# Designing a minibinder against a Pediococcus cyclophilin-like domain

The target is a cyclophilin-like domain-containing protein from Pediococcus.

Target sequence: MKITFNESAYLLEPEKNHTAAAIQKKFPQTLTLQRRGDIEYYAKLAFQPVTVGVTTTAQIHAGGLYYYEDWNVLSFQLQGADITPFKMIYLGELESTFVRLLRDAQSELTVKLSND

Starting binder: NSAEEELLYLIMFARSVKNPKNIKEFVKEAEEFLSKHSIKSLSKDSKKAYNIVKGYAKEFKKKLKKKKKQ

Predicted structure:
């Protein structure tokens, strides 16, 4: 999986689960990410990936890419937290160089997600 | 669903906050949320989250008051 931001590419090895696979089937996708404080960037998907039987977690770490089913969003996490009682699906690890760029980036930005 | 979205964010904020400036900002945002939303209309999980956020706001507000009196 490739994330393109400002003409640069960053790689992510997708988690082997049905949700990650379903999302990849819809690539390429151009997403407008919205920032919430120093916590995350998120974007709503235009489709709803399958989640049945996929492992969830309430333990979020900085640098993780997650799917939150209740809102159908991808979350690019800048901080870690225990989000109990809520849960998300881990999709993979963002490159540390990309996370560092996101920490100083503007409130709204565009990324392209693609298979590569 | 906007209440659940805000509760998720506030929980992440409360549990990641590490410095006094961010503690003050959390209390402000949390109290604003609590004043605008009723717990009665929330789902079971969102009611739990509401009470968690309320607890953090109360705890952090006490810490800010103790700091001012020193």
């Amino acid at each position: 999986m490739k994330i393109t931001f400002n003409e640069s590419a960053y790689l992510l090895e997708p988690e082997k689960n049905h949700t990650a696979a379903a999302i990849q089937k819809k690539f390429p996708q151009t997403l407008t990410l919205q920032r919430r404080g120093d916590i995350e960037y998120y974007a709503k998907l235009a489709f709803q990936p399958v989640t049945v039987g996929v492992t969830t977690t309430a333990q979020i770490h900085a640098g993780g890419l997650y799917y939150y089913e209740d809102w159908n969003v991808l979350s690019f996490q800048l901080q870690g937290a225990d989000i109990t009682p809520f849960k998300m699906i881990y999709l993979g690890e963002l490159e540390s160089t990309f996370v560092r760029l996101l920490r100083d980036a503007q409130s709204e930005l565009t990324v392209k997600l693609s298979n590569d | 669903n906007s209440a659940e979205e805000e509760l998720l964010y506030l929980i992440m904020f409360a549990r990641s906050v590490k410095n006094p400036k961010n503690i003050k900002e959390f209390v402000k945002e949390a109290e604003e949320f609590l004043s605008k939303h009723s717990i009665k209309s929330l789902s079971k999980d969102s009611k739990k989250a509401y009470n968690i956020v309320k607890g953090y706001a109360k705890e952090f507000k006490k810490k800010l008051k103790k700091k001012k009196k020193q």

All structures here are modelled, and all effects on binding are predicted from those models rather than measured.

## 1. How does the binder fare with isoleucine in place of Leu8 and glutamine in place of Arg15?

Prediction: The variant ranks higher than the start, and both changes carry forward. In the binder's first helix, Ile8 keeps leucine's contacts with target Tyr68 and Phe86 but not Ile83. Gln15 gives up a salt bridge to target Asp82 and a hydrogen bond to the Thr84 backbone, while still bonding to the Asp82 backbone and now touching Ala81. Contacts are mostly lost, so they do not readily explain the gain.

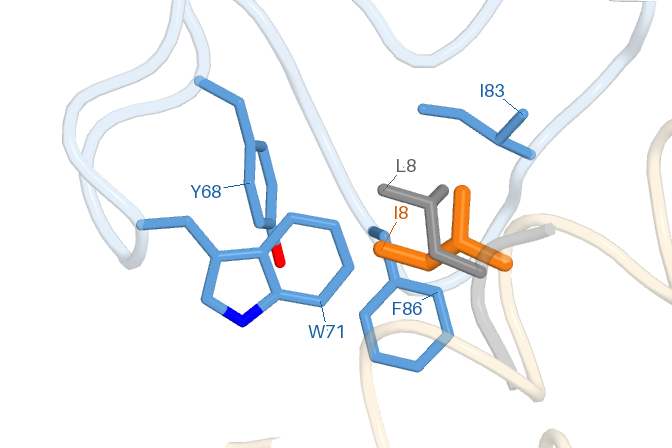
Isoleucine (orange) in place of Leu8 (gray), with target Tyr68, Trp71, Ile83 and Phe86 in blue. The close-ups each come from a single predicted structure, whose polar contacts are dashed; the discussion ignores those that don't recur across predictions.

## 2. What happens with glycine in place of Met12 and aspartate in place of Ser16?

Prediction: The pair is computed to be strongly unfavorable. Binder Met12 had nestled against target Ile39, Ala81 and Ile83, and Ser16 against target Gln79. The variant cannot be placed reliably, so its contacts are unknown. Glycine removes a hydrophobic side chain and tends to loosen helices, a plausible cause, though the aspartate may contribute.

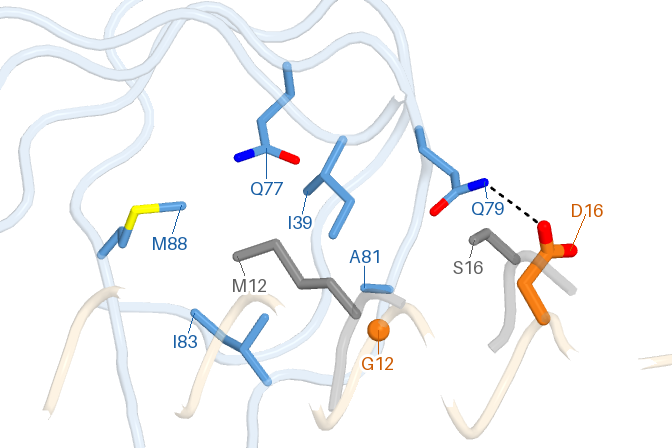
Glycine in place of Met12 and aspartate in place of Ser16, with target Ile39, Gln79, Ala81 and Ile83.

## 3. What about asparagine in place of Glu6 and glutamate in place of Gln15?

Prediction: This variant ranks far lower than the best design so far, and its position on the target is uncertain. Neutral asparagine cannot keep binder Glu6's salt bridge to target Arg36. Glutamate puts a negative charge where Gln15 bonded to the backbone of target Asp82, itself acidic. Either change could be responsible.

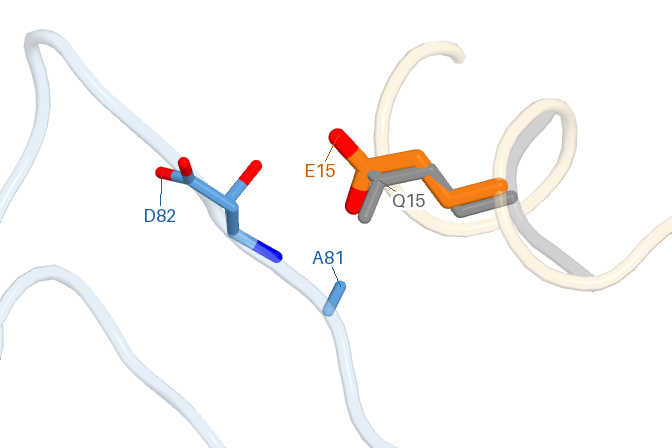
Glutamate in place of Gln15, overlaid on the earlier pose beside target Ala81 and Asp82.

## 4. How do tyrosine in place of Ile8 and phenylalanine in place of Ser46 fare?

Prediction: Together they are predicted to be highly deleterious. Binder Tyr8 leaves target Tyr68, touches Trp71 and Ile83, and hydrogen-bonds to Glu40 and Gln77. In the third helix, Phe46 leans on target Phe86, which serine only grazed. However, binder Glu5 and Glu6 both lose their salt bridges to target Arg36, suggesting that the added bulk shifts the binder at a cost.

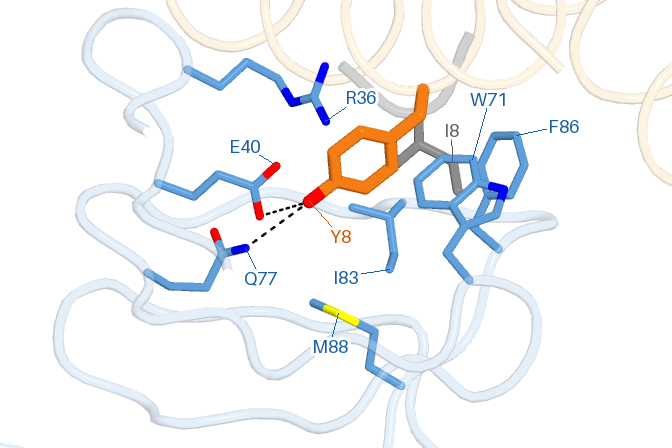
Tyrosine in place of Ile8, with target Arg36, Glu40, Trp71, Gln77 and Phe86.

## 5. What does tyrosine in place of Glu5 do?

Prediction: This change is computed to be favorable and joins the best design so far. Binder Glu5 formed a salt bridge with target Arg36 and touched Trp71. Tyr5 settles among target Arg36, Glu40, Tyr42, Tyr68, Trp71 and Val73, with a hydrogen bond to Glu40 and another from its backbone to Arg36. Filling this aromatic pocket with a ring that also has a polar tip appears to outweigh the lost charge pair.

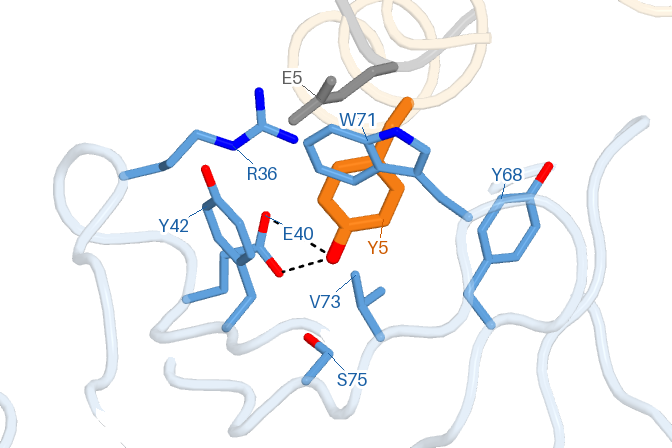
Tyrosine in place of Glu5, among target Arg36, Glu40, Tyr42, Tyr68, Trp71 and Val73.

## 6. What follows from proline in place of Glu6 and threonine in place of Ile11?

Prediction: The variant ranks much lower. Binder Pro6 touches target Trp71 but loses the salt bridge to Arg36, and proline may also distort the first helix. Where Ile11 rested on target Phe86, the smaller, more polar threonine only brushes Asp82 and Ile83. Both losses may matter.

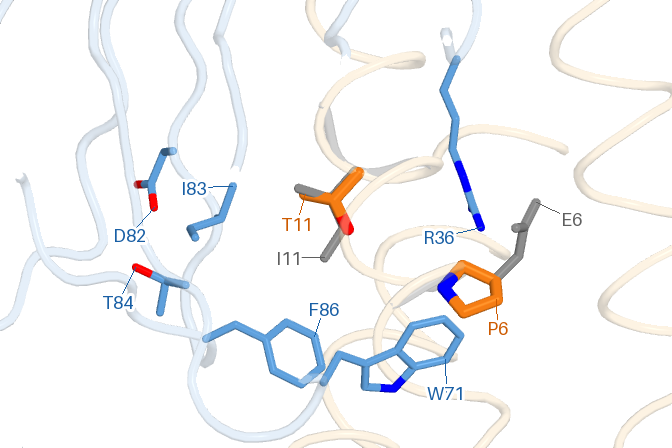
Proline in place of Glu6 and threonine in place of Ile11, with target Arg36, Trp71, Asp82, Ile83 and Phe86.

## 7. What about lysine in place of Glu6 and glutamate in place of Ile11?

Prediction: The combination is predicted to be strongly deleterious, and no dependable model of the complex emerges. Lysine would face target Arg36 with a like charge, while glutamate would bring a charge to the hydrophobic contact with target Phe86. Both are plausible mismatches.

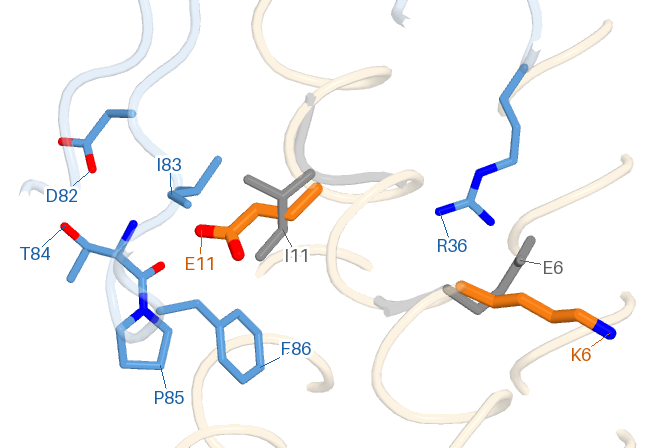
Lysine in place of Glu6 and glutamate in place of Ile11, overlaid on the earlier pose near target Arg36, Asp82 and Phe86.

## 8. How do asparagine in place of Tyr5 and phenylalanine in place of Tyr9 fare?

Prediction: They are computed to be very unfavorable. Binder Asn5 scarcely reaches target Arg36 and Trp71, losing tyrosine's broad packing and its hydrogen bond to Glu40. Binder Phe9 lies against target Arg36 and Ile39 just as Tyr9 did, which points to position 5 as the likelier cause.

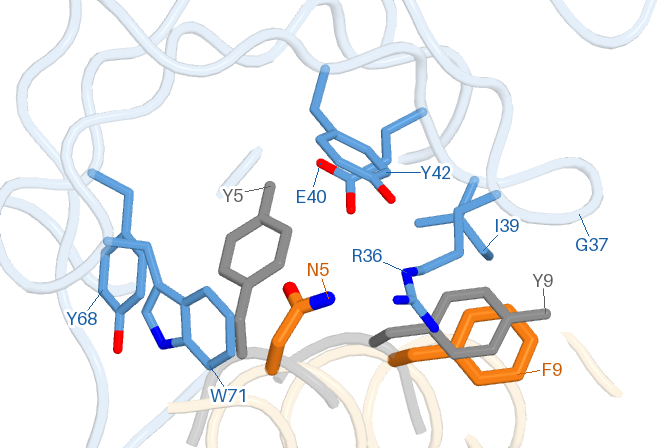
Asparagine in place of Tyr5 and phenylalanine in place of Tyr9, with target Arg36, Ile39, Glu40 and Trp71.

## 9. What happens with glutamate in place of Tyr9 and leucine in place of Gln15?

Prediction: The variant ranks far lower, with a placement too uncertain to read contacts from. Glutamate removes the ring that covered target Arg36 and Ile39, and leucine's side chain cannot hydrogen-bond to the backbone of target Asp82. Their effects cannot be separated here.

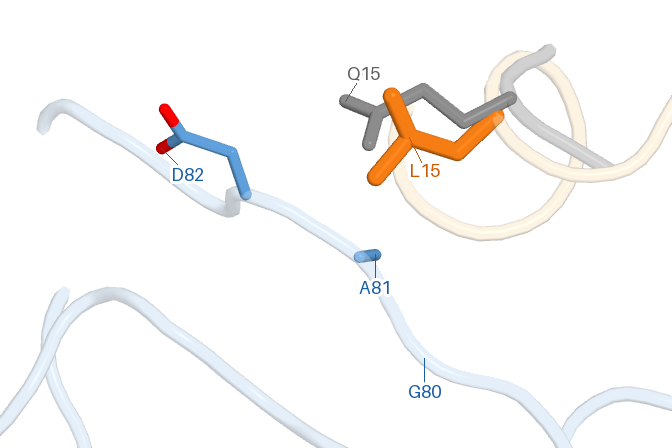
Leucine in place of Gln15, overlaid on the earlier pose beside target Gly80, Ala81 and Asp82.

## 10. What about serine in place of Asn1 and glutamate in place of Lys48?

Prediction: The pair is predicted to be beneficial, and both changes are kept. At the binder's N-terminus, Asn1 only grazed target Trp71, whereas Ser1 hydrogen-bonds through its backbone to target Asp70. In the third helix, Glu48 rests on target Pro85, which lysine hardly reached. Either firmer contact could account for the gain.

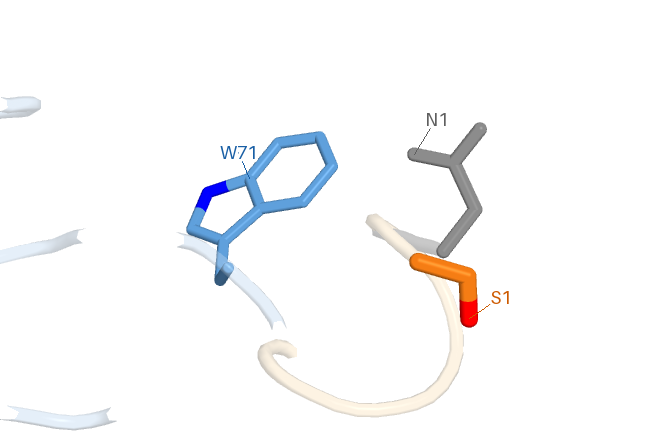
Serine in place of Asn1, beside target Trp71.

## 11. What follows from glutamate in place of Leu7 and tyrosine in place of Met12?

Prediction: These changes are computed to be highly unfavorable, and the modelled arrangement is unreliable. Binder Leu7 lay against target Phe86, a poor partner for a charged group. Tyrosine may also be too wide and rigid for the spot flexible Met12 occupied among target Ile39, Ala81 and Ile83.

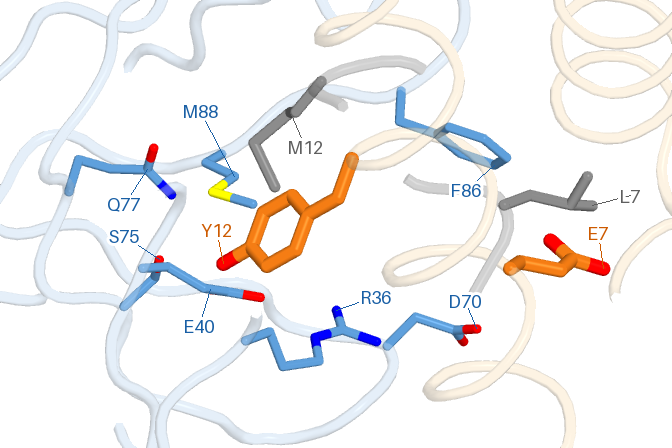
Glutamate in place of Leu7 and tyrosine in place of Met12, overlaid on the earlier pose with target Arg36, Glu40, Gln77 and Phe86.

## 12. What does phenylalanine in place of Ile11 do?

Prediction: On its own, this change ranks far lower. Binder Phe11 keeps the contact with target Phe86 and adds Ile83, while binder Glu48 comes away from target Pro85. That modest exchange hardly explains so large a drop, though the ring may crowd this target loop.

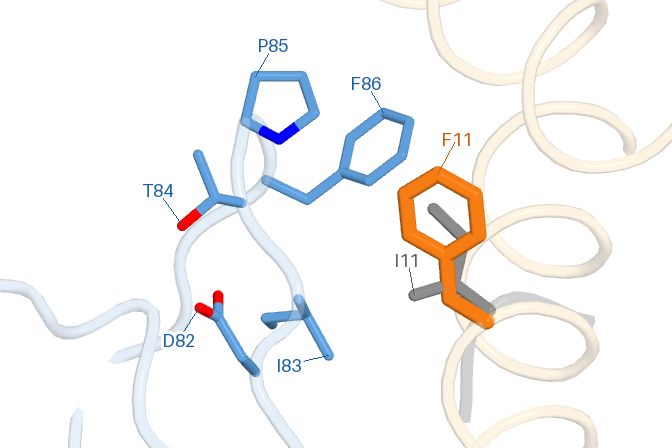
Phenylalanine in place of Ile11, beside the target loop from Asp82 to Phe86.

## 13. How do threonine in place of Tyr5 and phenylalanine in place of Tyr9 fare?

Prediction: The effect is predicted to be severely deleterious. Binder Thr5 touches and hydrogen-bonds to target Trp71 but leaves the rest of tyrosine's pocket empty. Phe9 again preserves the contacts with target Arg36 and Ile39, so the short side chain at position 5 is the probable cause.

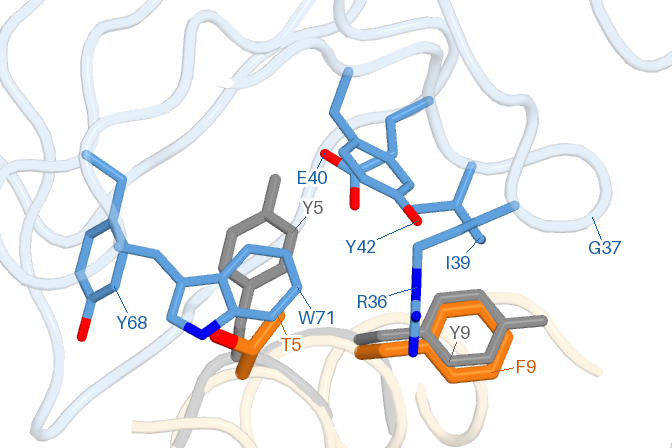
Threonine in place of Tyr5 and phenylalanine in place of Tyr9, with target Arg36, Ile39, Tyr42 and Trp71.

## 14. What happens with alanine in place of Glu4 and glycine in place of Ala49?

Prediction: The variant ranks higher and becomes the best design so far. Binder Glu4 hydrogen-bonded to target Tyr68 but sat near the negative charge of Asp70. Ala4 only skims target Tyr68 and Phe86, and Gly49 loosens the contact with target Pro85 and Phe86. Meanwhile, binder Ser1 gains a backbone-to-backbone hydrogen bond with target Asp70. Relief of charge repulsion may be behind the gain, though neither change is tested alone.

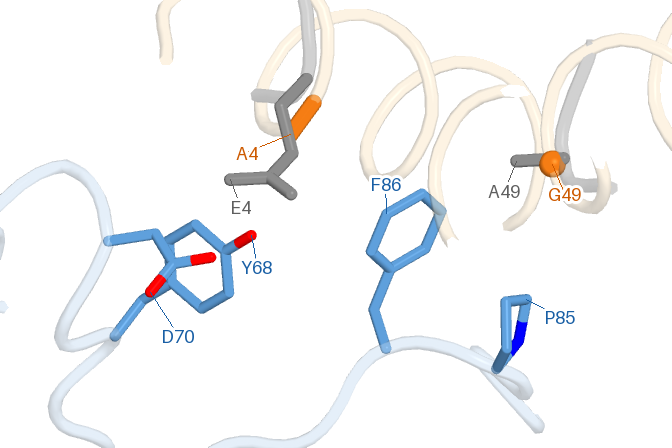
Alanine in place of Glu4 and glycine in place of Ala49, with target Tyr68, Asp70, Pro85 and Phe86.

## 15. What about asparagine in place of Tyr5 and lysine in place of Gln15?

Prediction: This pairing is computed to be strongly unfavorable. Of tyrosine's partners, binder Asn5 retains only target Trp71, and Ser1 loses its backbone pairing with target Asp70. Lys15 maintains the hydrogen bond to the backbone of target Asp82, so the vacated pocket again seems the larger problem.

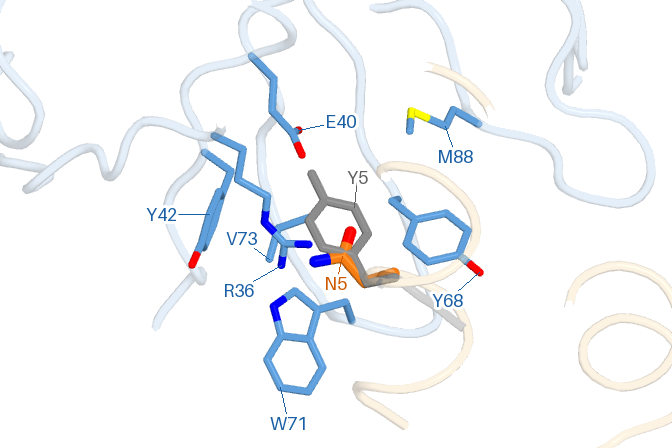
Asparagine in place of Tyr5, among target Arg36, Glu40, Tyr42, Tyr68 and Trp71.

## 16. What follows from arginine in place of Ser1 and threonine in place of Asp45?

Prediction: The changes are predicted to be neutral and are not kept. Binder Arg1 trades the backbone bond with target Asp70 for a hydrogen bond to Tyr42 and packing against Tyr42 and Trp71, but it approaches the like charge of Arg36. These effects may cancel. In the third helix, Thr45 touches target Pro85 and Phe86 as aspartate did.

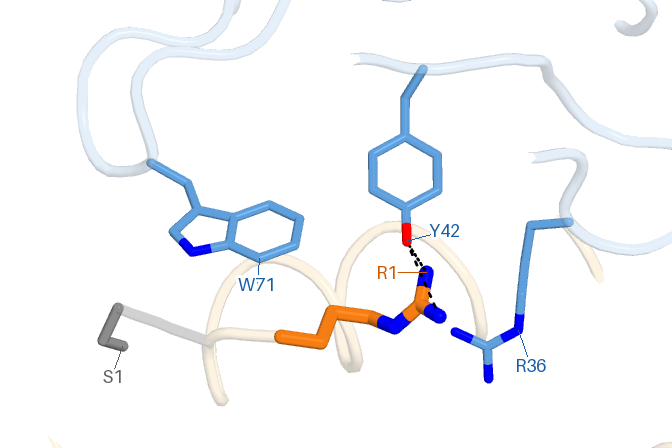
Arginine in place of Ser1, with the old binder overlaid on the new pose near target Arg36, Tyr42 and Trp71.

## 17. How do alanine in place of Ser1 and leucine in place of Ala4 fare?

Prediction: This variant ranks lower. Binder Ala1 touches target Trp71 but lacks the backbone bond to Asp70. Leu4 lies against target Asp70, where alanine had only skimmed Tyr68 and Phe86. The lost bond or the greasy side chain beside a charge could each be costly.

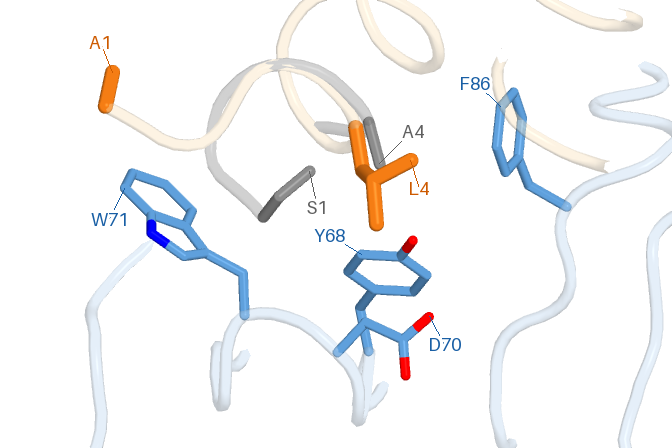
Alanine in place of Ser1 and leucine in place of Ala4, with target Tyr68, Asp70, Trp71 and Phe86.

## 18. What does phenylalanine in place of Tyr9 do alone?

Prediction: It ranks about the same, and Tyr9 stays. Either ring covers target Arg36 and Ile39, so the hydroxyl appears dispensable. This supports the inference that variants 8 and 13 suffer from losing binder Tyr5.

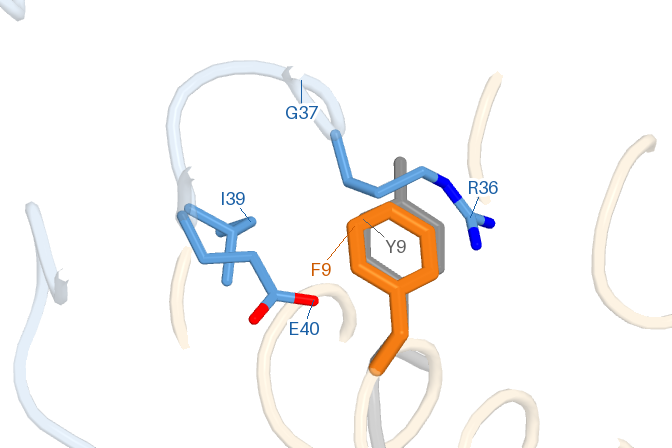
Phenylalanine in place of Tyr9, with target Arg36, Gly37, Ile39 and Glu40.

## 19. What does alanine in place of Lys67 do?

Prediction: The change is predicted to be neutral and is not carried forward. Neither side chain at this third-helix position makes lasting contact with the target, which probably explains why it matters so little.

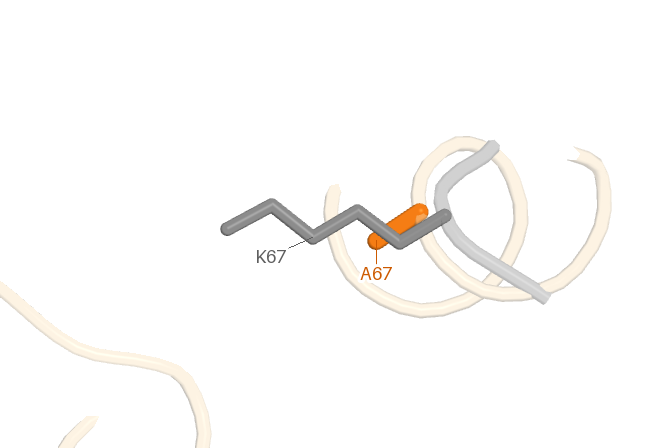
Alanine in place of Lys67, with no target residue near enough to show.

## What this target wants from a binder

The best design overall is variant 14, which ranks far higher than the start and has a confidently modelled interface. Its accumulated changes are Ser1, Ala4, Tyr5, Ile8, Gln15, Glu48 and Gly49.

Final binder: SSAAYELIYLIMFAQSVKNPKNIKEFVKEAEEFLSKHSIKSLSKDSKEGYNIVKGYAKEFKKKLKKKKKQ

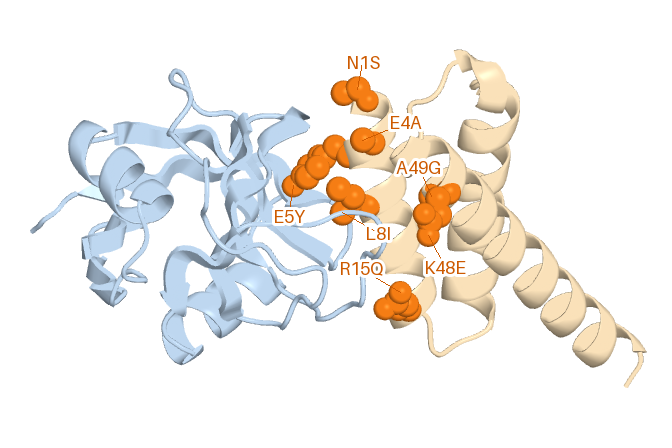
The final complex, with the target in pale blue, the binder in pale orange and side chains that differ from the start as orange spheres.

The predictions favor an interface carried by the binder's first helix. The clearest preference is for tyrosine at position 5, filling the pocket lined by target Tyr42, Tyr68, Trp71 and Val73 and hydrogen-bonding to Glu40. Nearby, target Arg36 appears to want a glutamate at binder position 6 and an aromatic ring at position 9, where tyrosine and phenylalanine serve about equally.

The favored designs also keep binder Leu7, Ile8 and Ile11 against target Phe86, a flexible methionine at position 12 against target Ile39, Ala81 and Ile83, and a hydrogen-bond donor at position 15 for the backbone of target Asp82. At the edges, they have a small residue at position 4, a backbone bond from Ser1 to target Asp70, and third-helix Asp45 and Glu48 against target Pro85. Most of these preferences come from paired changes and are less certain.

The predictions argue against a short side chain at binder position 5 or a phenylalanine at position 11. More tentatively, they discourage losing the salt bridge to target Arg36, putting charges at positions 7 and 11, and introducing bulky rings at positions 8 and 12.